The target is stage VI sporulation protein F from Paenibacillaceae, or possibly one domain of it: MRYVEYGISPELVQAVKERLKDPGLREQVKAMLQGVTKEHLQHPAAIRQLIASVSYVIDIAIDEQQTASITQFVLDQKIDPNNMFHLIKLWGMFR

The starting binder is a nanobody (VHH) of 119 residues: QVKLEESGGGLVQAGRSLRLSCAASEHLEYVLLLGWFRQAPGKERESVAVIRYDSSITSYADSVKGRFTISRDNAKKTLYLQMNSLKPEDTAVYYCAAFRLGPDLSTSWGQGTQVTVSS

Computed backbone of the complex, before any changes:
């Protein structure tokens, strides 16, 4: 299922990709996500906090509608951060 | 920018081992994941083993768990696949791949190396 079907803005996705070209920002975001578990990614409040934290680090405003759309997308994907095949599948969705 | 070259394929009897290598020609900037994929005749390319670039976390296809081991040598910029207890079902062209986060998400592929397992 494509992220656009959740109402996630392609413009937002492109802006995030652009910011993450910076190795320093990429390392900060990776550090922020260190320790995130499968259980965290099934809890809406934890997902919302992660979105807010990433938004702050990469200096991209993410409004409430986009936050809600991203949260539902993450819940539906049932992401296990330790399953690299899940990450590859997500990779294909954001190409 | 990133060029990948596989080696180590060949014809081998079932039950024996092969070690595949994948050499990177340049720096692995922006690489998030490295992996081995395979494609058997008439089938789609499938993931075999993947390693997260900045850690030792790995994932394996069920069909190869316990038999194959992915690893890398950072000093030599080389990705390996140790393939033990080979079966005829493992016959395929094996590709290494690098998954990068840049202006667009991109994937670099090697040319492939043939592995043929005879019974």
């Amino acid at each position: 299922m494509r992220y656009v079907e959740y109402g996630i803005s392609p413009e937002l996705v492109q802006a995030v990709k652009e910011r993450l070209k910076d190795p320093g920002l990429r390392e900060q975001v990776k550090a922020m996500l260190q320790g995130v578990t499968k259980e965290h990614l099934q809890h809406p409040a934890a997902i919302r906090q992660l979105i807010a934290s990433v938004s702050y680090v990469i200096d991209i405003a993410i409004d409430e509608q986009q936050t809600a759309s991203i949260t539902q997308f993450v819940l539906d994907q049932k992401i296990d951060p330790n399953n690299m095949f899940h990450l590859i599948k997500l990779w294909g969705m954001f190409r | 920018q990133v060029k990948l070259e596989e080696s180590g394929g060949g014809l081998v009897q079932a039950g024996r081992s092969l070690r595949l290598s994948c050499a990177a020609s340049e720096h692995l900037e922006y690489v998030l994941l490295l992996g081995w994929f395979r494609q058997a005749p008439g089938k789609e390319r499938e993931s075999v083993a993947v390693i997260r670039y900045d850690s030792s976390i790995t994932s394996y296809a069920d069909s190869v768990k316990g038999r194959f081991t992915i690893s890398r040598d950072n000093a030599k910029k080389t990705l390996y696949l140790q393939m033990n207890s080979l079966k005829p079902e493992d016959t395929a062209v094996y590709y290494c791949a690098a998954f990068r986060l840049g202006p667009d998400l991109s994937t670099s592929w090697g040319q492939g190396t043939q592995v043929t397992v005879s019974s």

The site is mostly helical and has two chemical characters. Target M84, F85, L87, I88 and W91 form a hydrophobic patch, met by all three of the binder's complementarity-determining regions (CDRs) and part of its framework. Target K21, R26 and K30 form a basic flank.

Residues are numbered sequentially along each chain, without an antibody numbering scheme. All structures and binding outcomes here are computed predictions, and experiments might show something different. Each round makes substitutions in the reference, the best design so far, and is compared with it.

## Round 1: R52L/S106I

R52L/S106I scores far below the starting design. In the reference, R52 of CDR2 lies against target M84, while S106 of CDR3 only grazes target W91. Leucine and isoleucine might seem suited to such nonpolar partners, but the variant has no reliably predicted binding position, and the loss cannot be assigned to either substitution.

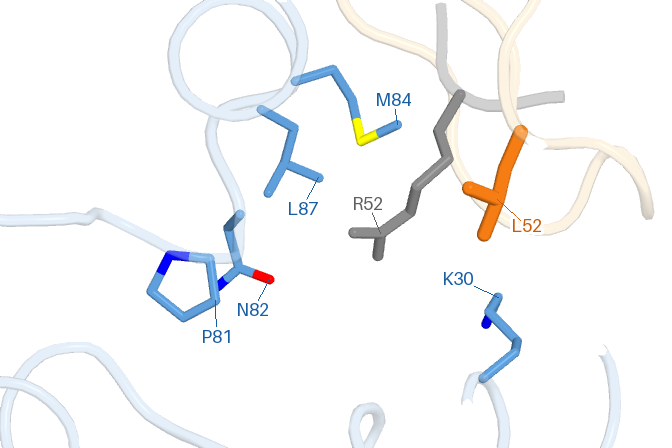
R52L near target K30, N82, M84 and L87, with the old side chain in gray, the new one in orange and target residues in blue. Dashes in these pictures mark polar contacts in a single prediction; only those that persist from model to model count as bonds in the text.

## Round 2: S59D

With S59D, the design scores below the reference. S59, in CDR2, hydrogen-bonds to the backbone of target M84 and fits against M84 and F85. The variant's placement is uncertain, but aspartate probably suits this spot poorly because it trades the hydroxyl for a charge beside two hydrophobic side chains.

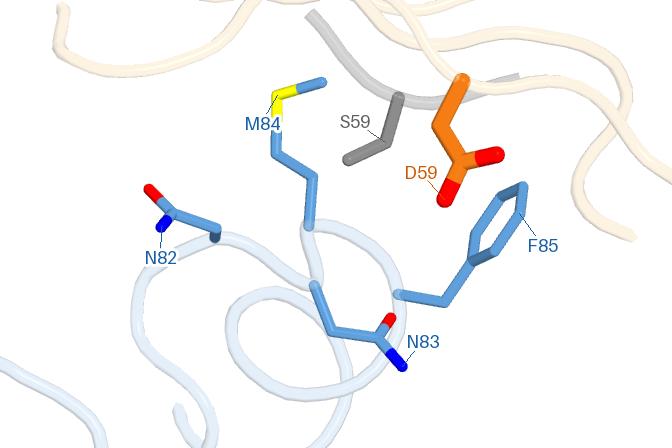
S59D beside target N82, N83, M84 and F85.

## Round 3: F99I/L105D

The CDR3 pair F99I/L105D scores far below the reference. Binder F99 normally rests on target I88 and W91, and L105 on target W91 and F94. No dependable complex emerges for the variant. Losing an aromatic ring and introducing a carboxylate could each weaken the nonpolar cover around the tryptophan.

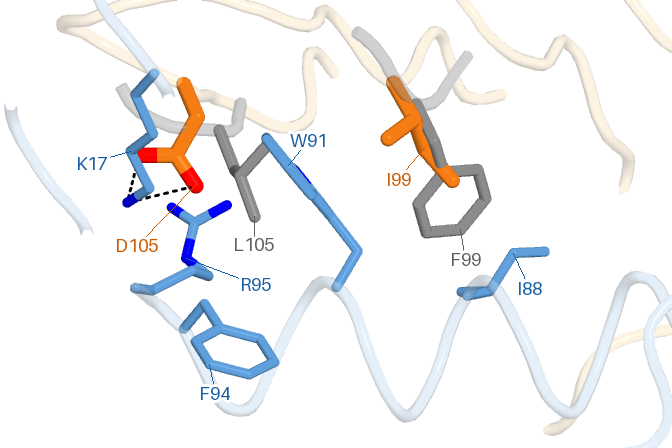
F99I and L105D with target I88, W91, F94 and R95.

## Round 4: S59H/R100H

S59H/R100H gives a design that scores far below the reference, and its position on the target is unresolved. Histidine may be too bulky to reproduce the close approach of S59 to the target M84 backbone. R100, in CDR3, has only marginal contact with target W91, although its replacement may also contribute.

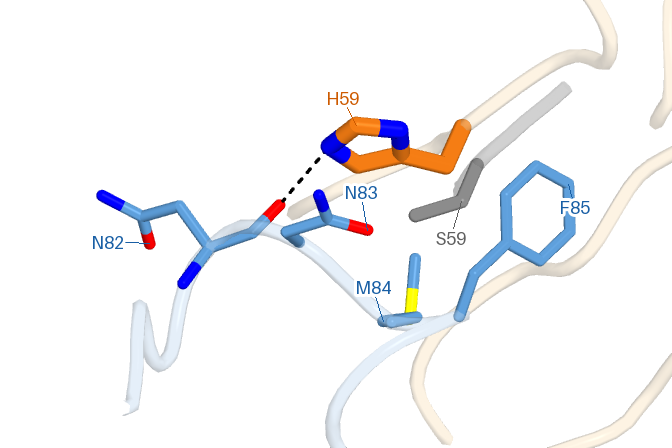
S59H beside target N82, N83, M84 and F85.

## Round 5: G102T

G102T scores above the reference and is carried forward. The CDR3 glycine makes no consistent target contact, and threonine merely brushes target R26, so direct contacts hardly explain the gain. One possibility is that the β-branched residue restricts a flexible loop to a useful shape.

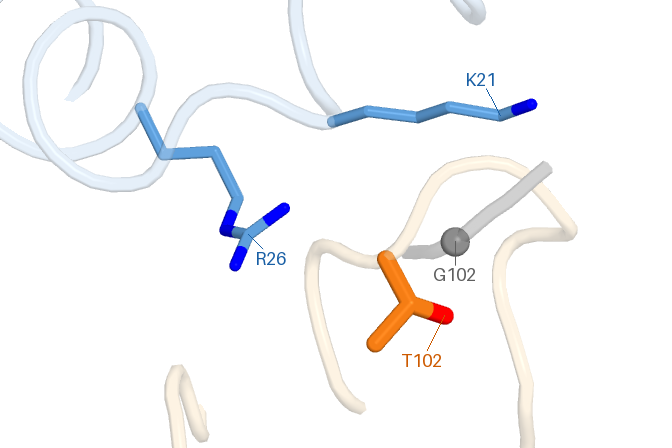
G102T near target K21 and R26.

## Round 6: Y30N/L101E

Adding Y30N/L101E yields a design that scores above the reference and replaces it. In CDR1, Y30 lies against target P23 and R26, whereas N30 scarcely reaches R26. In CDR3, L101 contacts target R26, whereas E101 forms a salt bridge with target K30, despite the like charge of target E27 nearby.

Elsewhere, binder L33 gains contact with target I88 and binder P103 with target K17, while R100 gains a backbone hydrogen bond to target W91. The salt bridge is a plausible contributor, but neither substitution is tested alone.

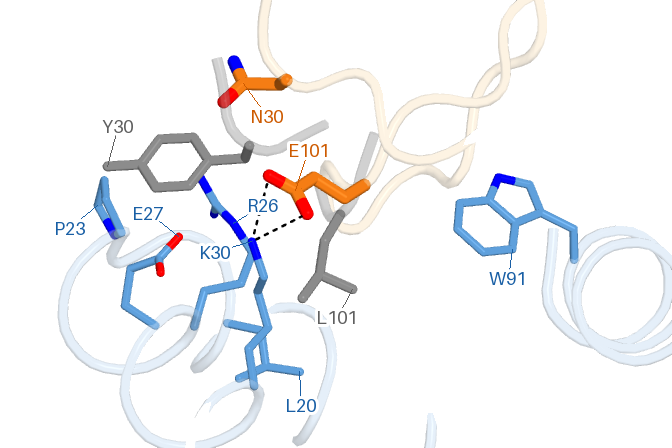
Y30N and L101E among target P23, R26, E27 and K30.

## Round 7: S59I

S59I scores far below the new reference. Isoleucine touches target M84 and I88, but the serine's hydrogen bond to the M84 backbone and its contact with F85 disappear. The binder shifts, losing the packing of E101 against target K30 and of P103 against target K17. Together with S59D and S59H, this suggests that the position needs a small hydroxyl side chain, even in hydrophobic surroundings.

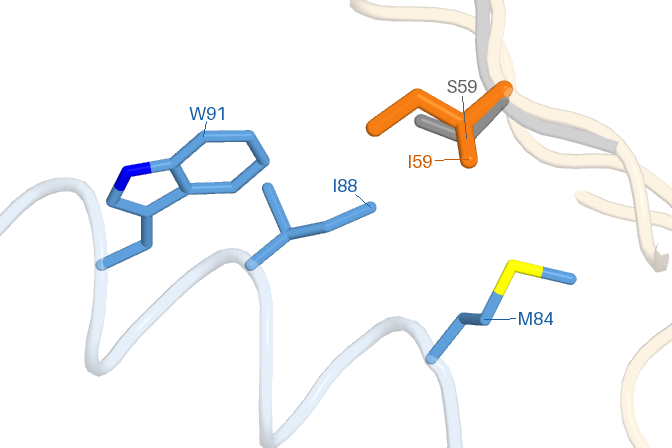
S59I with target M84, I88 and W91, the old binder superimposed on the new pose.

## Round 8: I57S/T107V

The I57S/T107V variant scores below the reference. In CDR2, I57 spans target N82 and M84, while serine reaches only M84. In CDR3, T107 hydrogen-bonds to target R95, while valine leans on W91 instead.

Binder T102 gains contacts with target L20 and R26, but L32 loses target W91, and P103 loses target K17 and L20. The new interactions apparently fail to repay those lost.

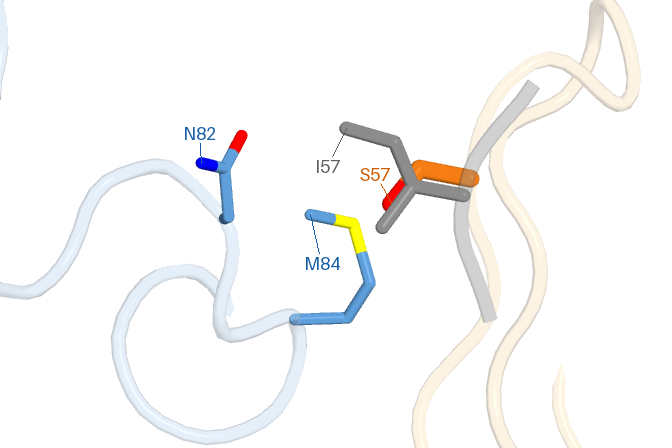
I57S beside target N82 and M84.

## Round 9: L32D/R100L

L32D/R100L scores far below the reference and leaves no trustworthy binding geometry. Both original residues engage target W91, L32 of CDR1 through packing and R100 through a backbone hydrogen bond. Aspartate is probably costly to bury against the indole ring. Leucine could in principle preserve a backbone bond, but may alter the loop that presents it.

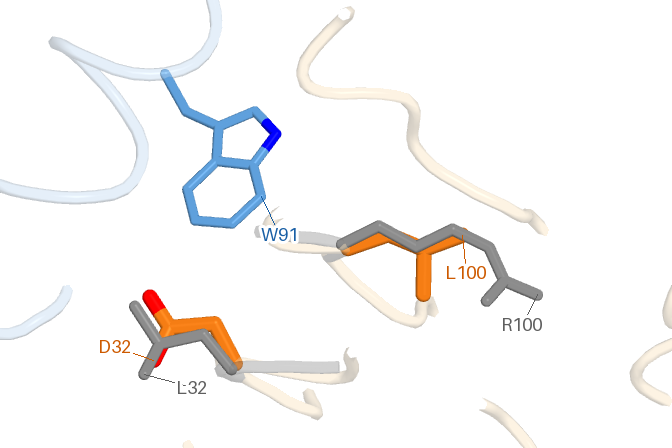
L32D and R100L around target W91.

## Round 10: I57R/P103Y

With I57R/P103Y, the design scores far above the reference and takes its place. Both positions keep their partners: R57 lies along target N82 and M84, and Y103, in CDR3, against target K17, L20 and K21. Arginine's long aliphatic stem can stand in for isoleucine, and tyrosine plausibly offers a broader face to the leucine and the lysine stems.

Binder E101 and S106 gain backbone hydrogen bonds to target R26 and W91, respectively, and E101 no longer sits close to target E27. Binder L33 exchanges target M84 for W91, while L105 loses target F94. The gain may reflect this wider adjustment and belongs to the pair jointly.

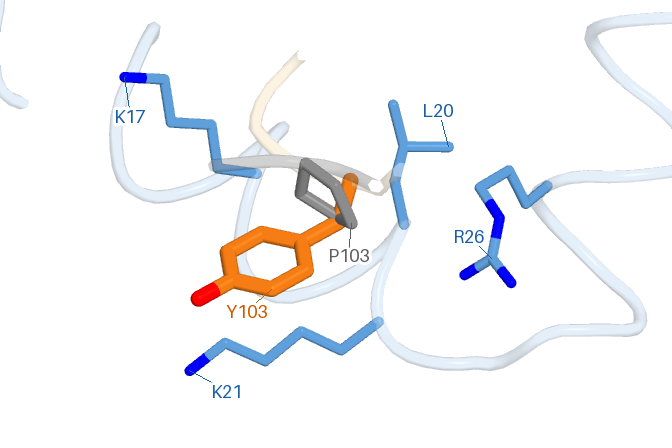
P103Y with target K17, L20, K21 and R26.

## Round 11: V50N/T107V

V50N/T107V scores far below the updated reference. V50, in CDR2, contacts target M84, F85 and I88, but asparagine retains only M84. Binder R57 also loses its contact with that methionine, and S59 its hydrogen bond. V107 sits more firmly on target W91 than threonine does, so the likelier problem is a polar amide within the hydrophobic patch, though the two effects are not separated.

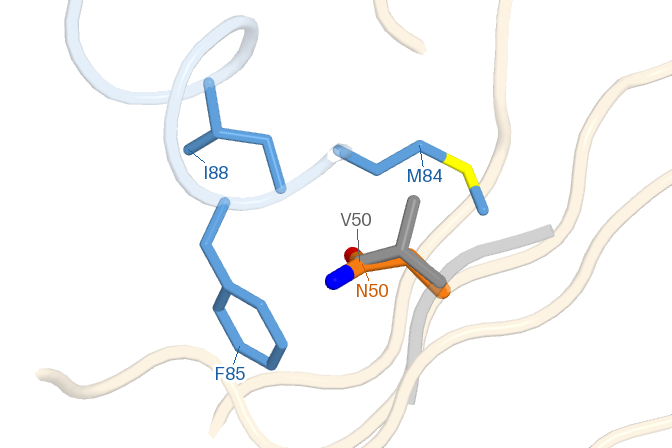
V50N facing target M84, F85 and I88.

## Round 12: F99T/Y103F

The design carrying F99T/Y103F scores far below the reference and cannot be placed with confidence. Threonine removes the ring that covers target I88 and W91. Phenylalanine at 103 keeps a ring for target K17, L20 and K21 but lacks the hydroxyl. F99T is the more drastic change, yet a role for that hydroxyl cannot be excluded.

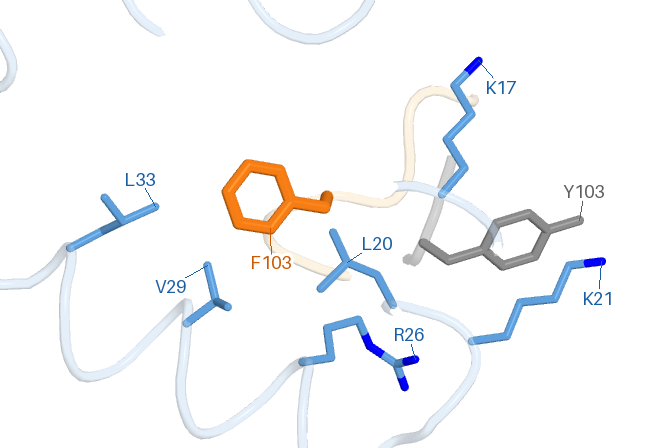
Y103F near target K17, L20, K21 and R26, with the variant superimposed on the earlier design's pose.

## Round 13: N30R/V50Y

N30R/V50Y scores far below the reference, with no reliable complex predicted. Binder N30 lightly touches target R26 and K30, so arginine would bring positive charge toward a basic surface. Tyrosine may also overfill the space that V50 occupies against target M84, F85 and I88. Either could account for the loss.

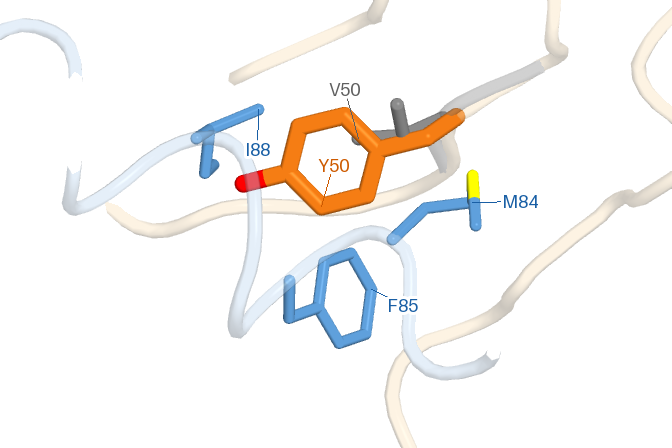
V50Y with target M84, F85 and I88, the variant overlaid on the earlier design's pose.

## Round 14: Y103T/T107V

After Y103T/T107V, the design scores far below the reference. T103 keeps target K21 but gives up K17 and L20, while position 107 only skims target W91 with either side chain. Binder E101 and S106 lose their backbone hydrogen bonds, although L105 gains one to target W91. The pattern suggests that a large side chain at 103 helps seat CDR3.

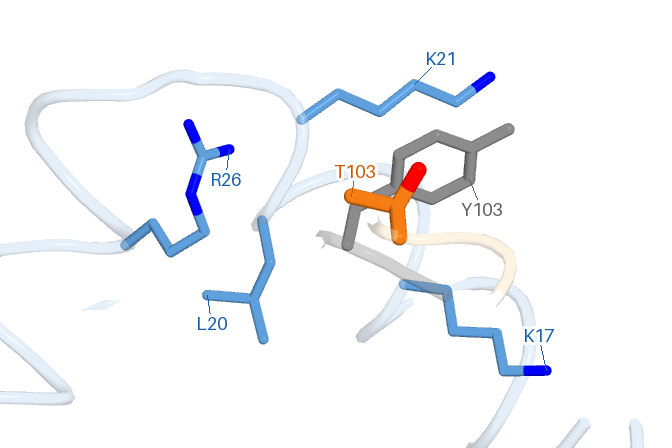
Y103T beside target K17, L20, K21 and R26.

## Round 15: R100K/E101I

R100K/E101I scores far below the reference. K100 preserves the backbone hydrogen bond to target W91. I101 still touches target K30 but loses both the salt bridge to it and the backbone hydrogen bond to target R26. The contacts point to the missing glutamate as the main cost, without clearing R100K.

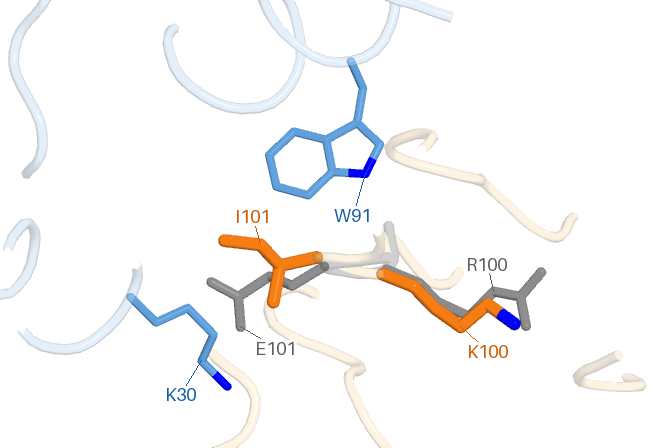
R100K and E101I with target K30 and W91.

## Round 16: F99Y/E101R

The combination F99Y/E101R scores far below the reference, and its binding mode is uncertain. Arginine reverses the charge that pairs with target K30, presumably turning attraction into repulsion. Tyrosine retains the ring of F99 but adds a hydroxyl that may be hard to accommodate beside target I88 and W91.

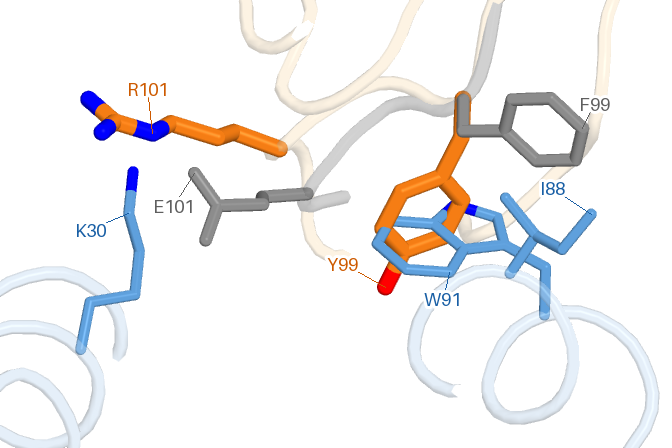
F99Y and E101R with target K30, I88 and W91, the variant overlaid on the earlier design's pose.

## Round 17: F99L/S106N

F99L/S106N scores far below the reference and gives no dependable placement. Leucine is hydrophobic but lacks the flat face that F99 presents to target I88 and W91. Asparagine might disturb the stretch of loop where S106 makes its backbone hydrogen bond to target W91. Their separate effects remain unknown.

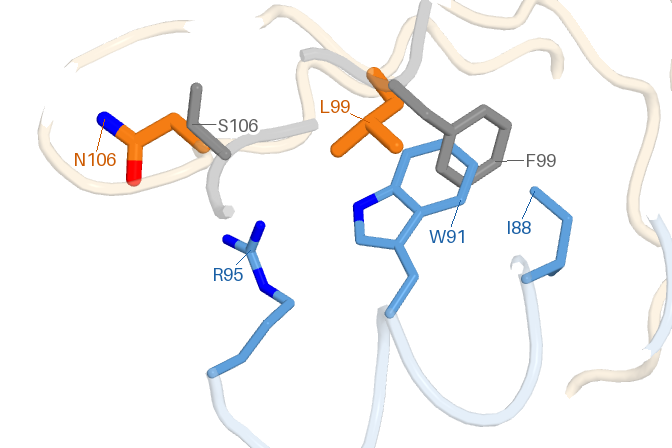
F99L and S106N near target I88, W91 and R95.

## The resulting design

The best design is the reference established in round 10. It carries Y30N/I57R/L101E/G102T/P103Y, scores far above the starting design and has a confidently predicted interface.

Its sequence is: QVKLEESGGGLVQAGRSLRLSCAASEHLENVLLLGWFRQAPGKERESVAVIRYDSSRTSYADSVKGRFTISRDNAKKTLYLQMNSLKPEDTAVYYCAAFRETYDLSTSWGQGTQVTVSS

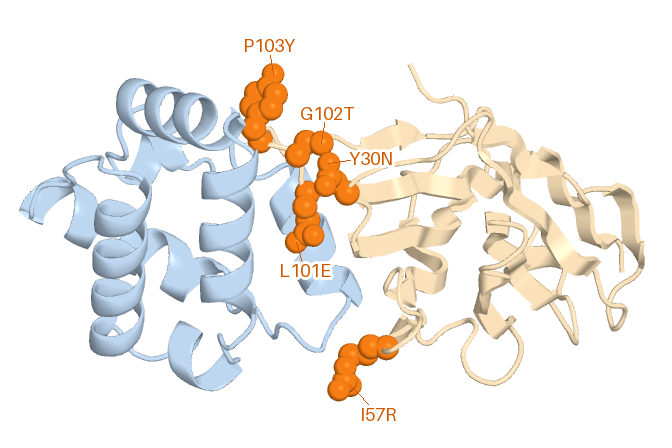
The whole final complex, with the target in pale blue, the binder in pale orange and side chains that differ from the start as orange spheres.

## What the target asks of a binder

On the hydrophobic patch, the predictions favor closely fitted nonpolar side chains. Binder L32, L33, F99 and L105 surround target W91, supported by backbone hydrogen bonds from R100 and S106. Compact V50 meets target M84, F85 and I88, while S59 supplies a small hydroxyl for the M84 backbone. Phenylalanine appears preferable at 99, although every replacement comes with a second substitution.

On the basic flank, they favor glutamate at binder position 101 to pair with target K30, threonine over glycine at 102, and tyrosine at 103 across target K17, L20 and K21. Binder N30 and R57 belong to favorable pairs, but their individual value is unresolved.

The changes to avoid, for predicted binding, are replacing S59, placing acids at binder positions 32 or 105, making 50 polar or bulky, shrinking 99 or 103, and adding positive charge at 30 or 101. Only the preferences at 59 and 102 rest on single substitutions, and the rest are inferred from paired changes and their contacts.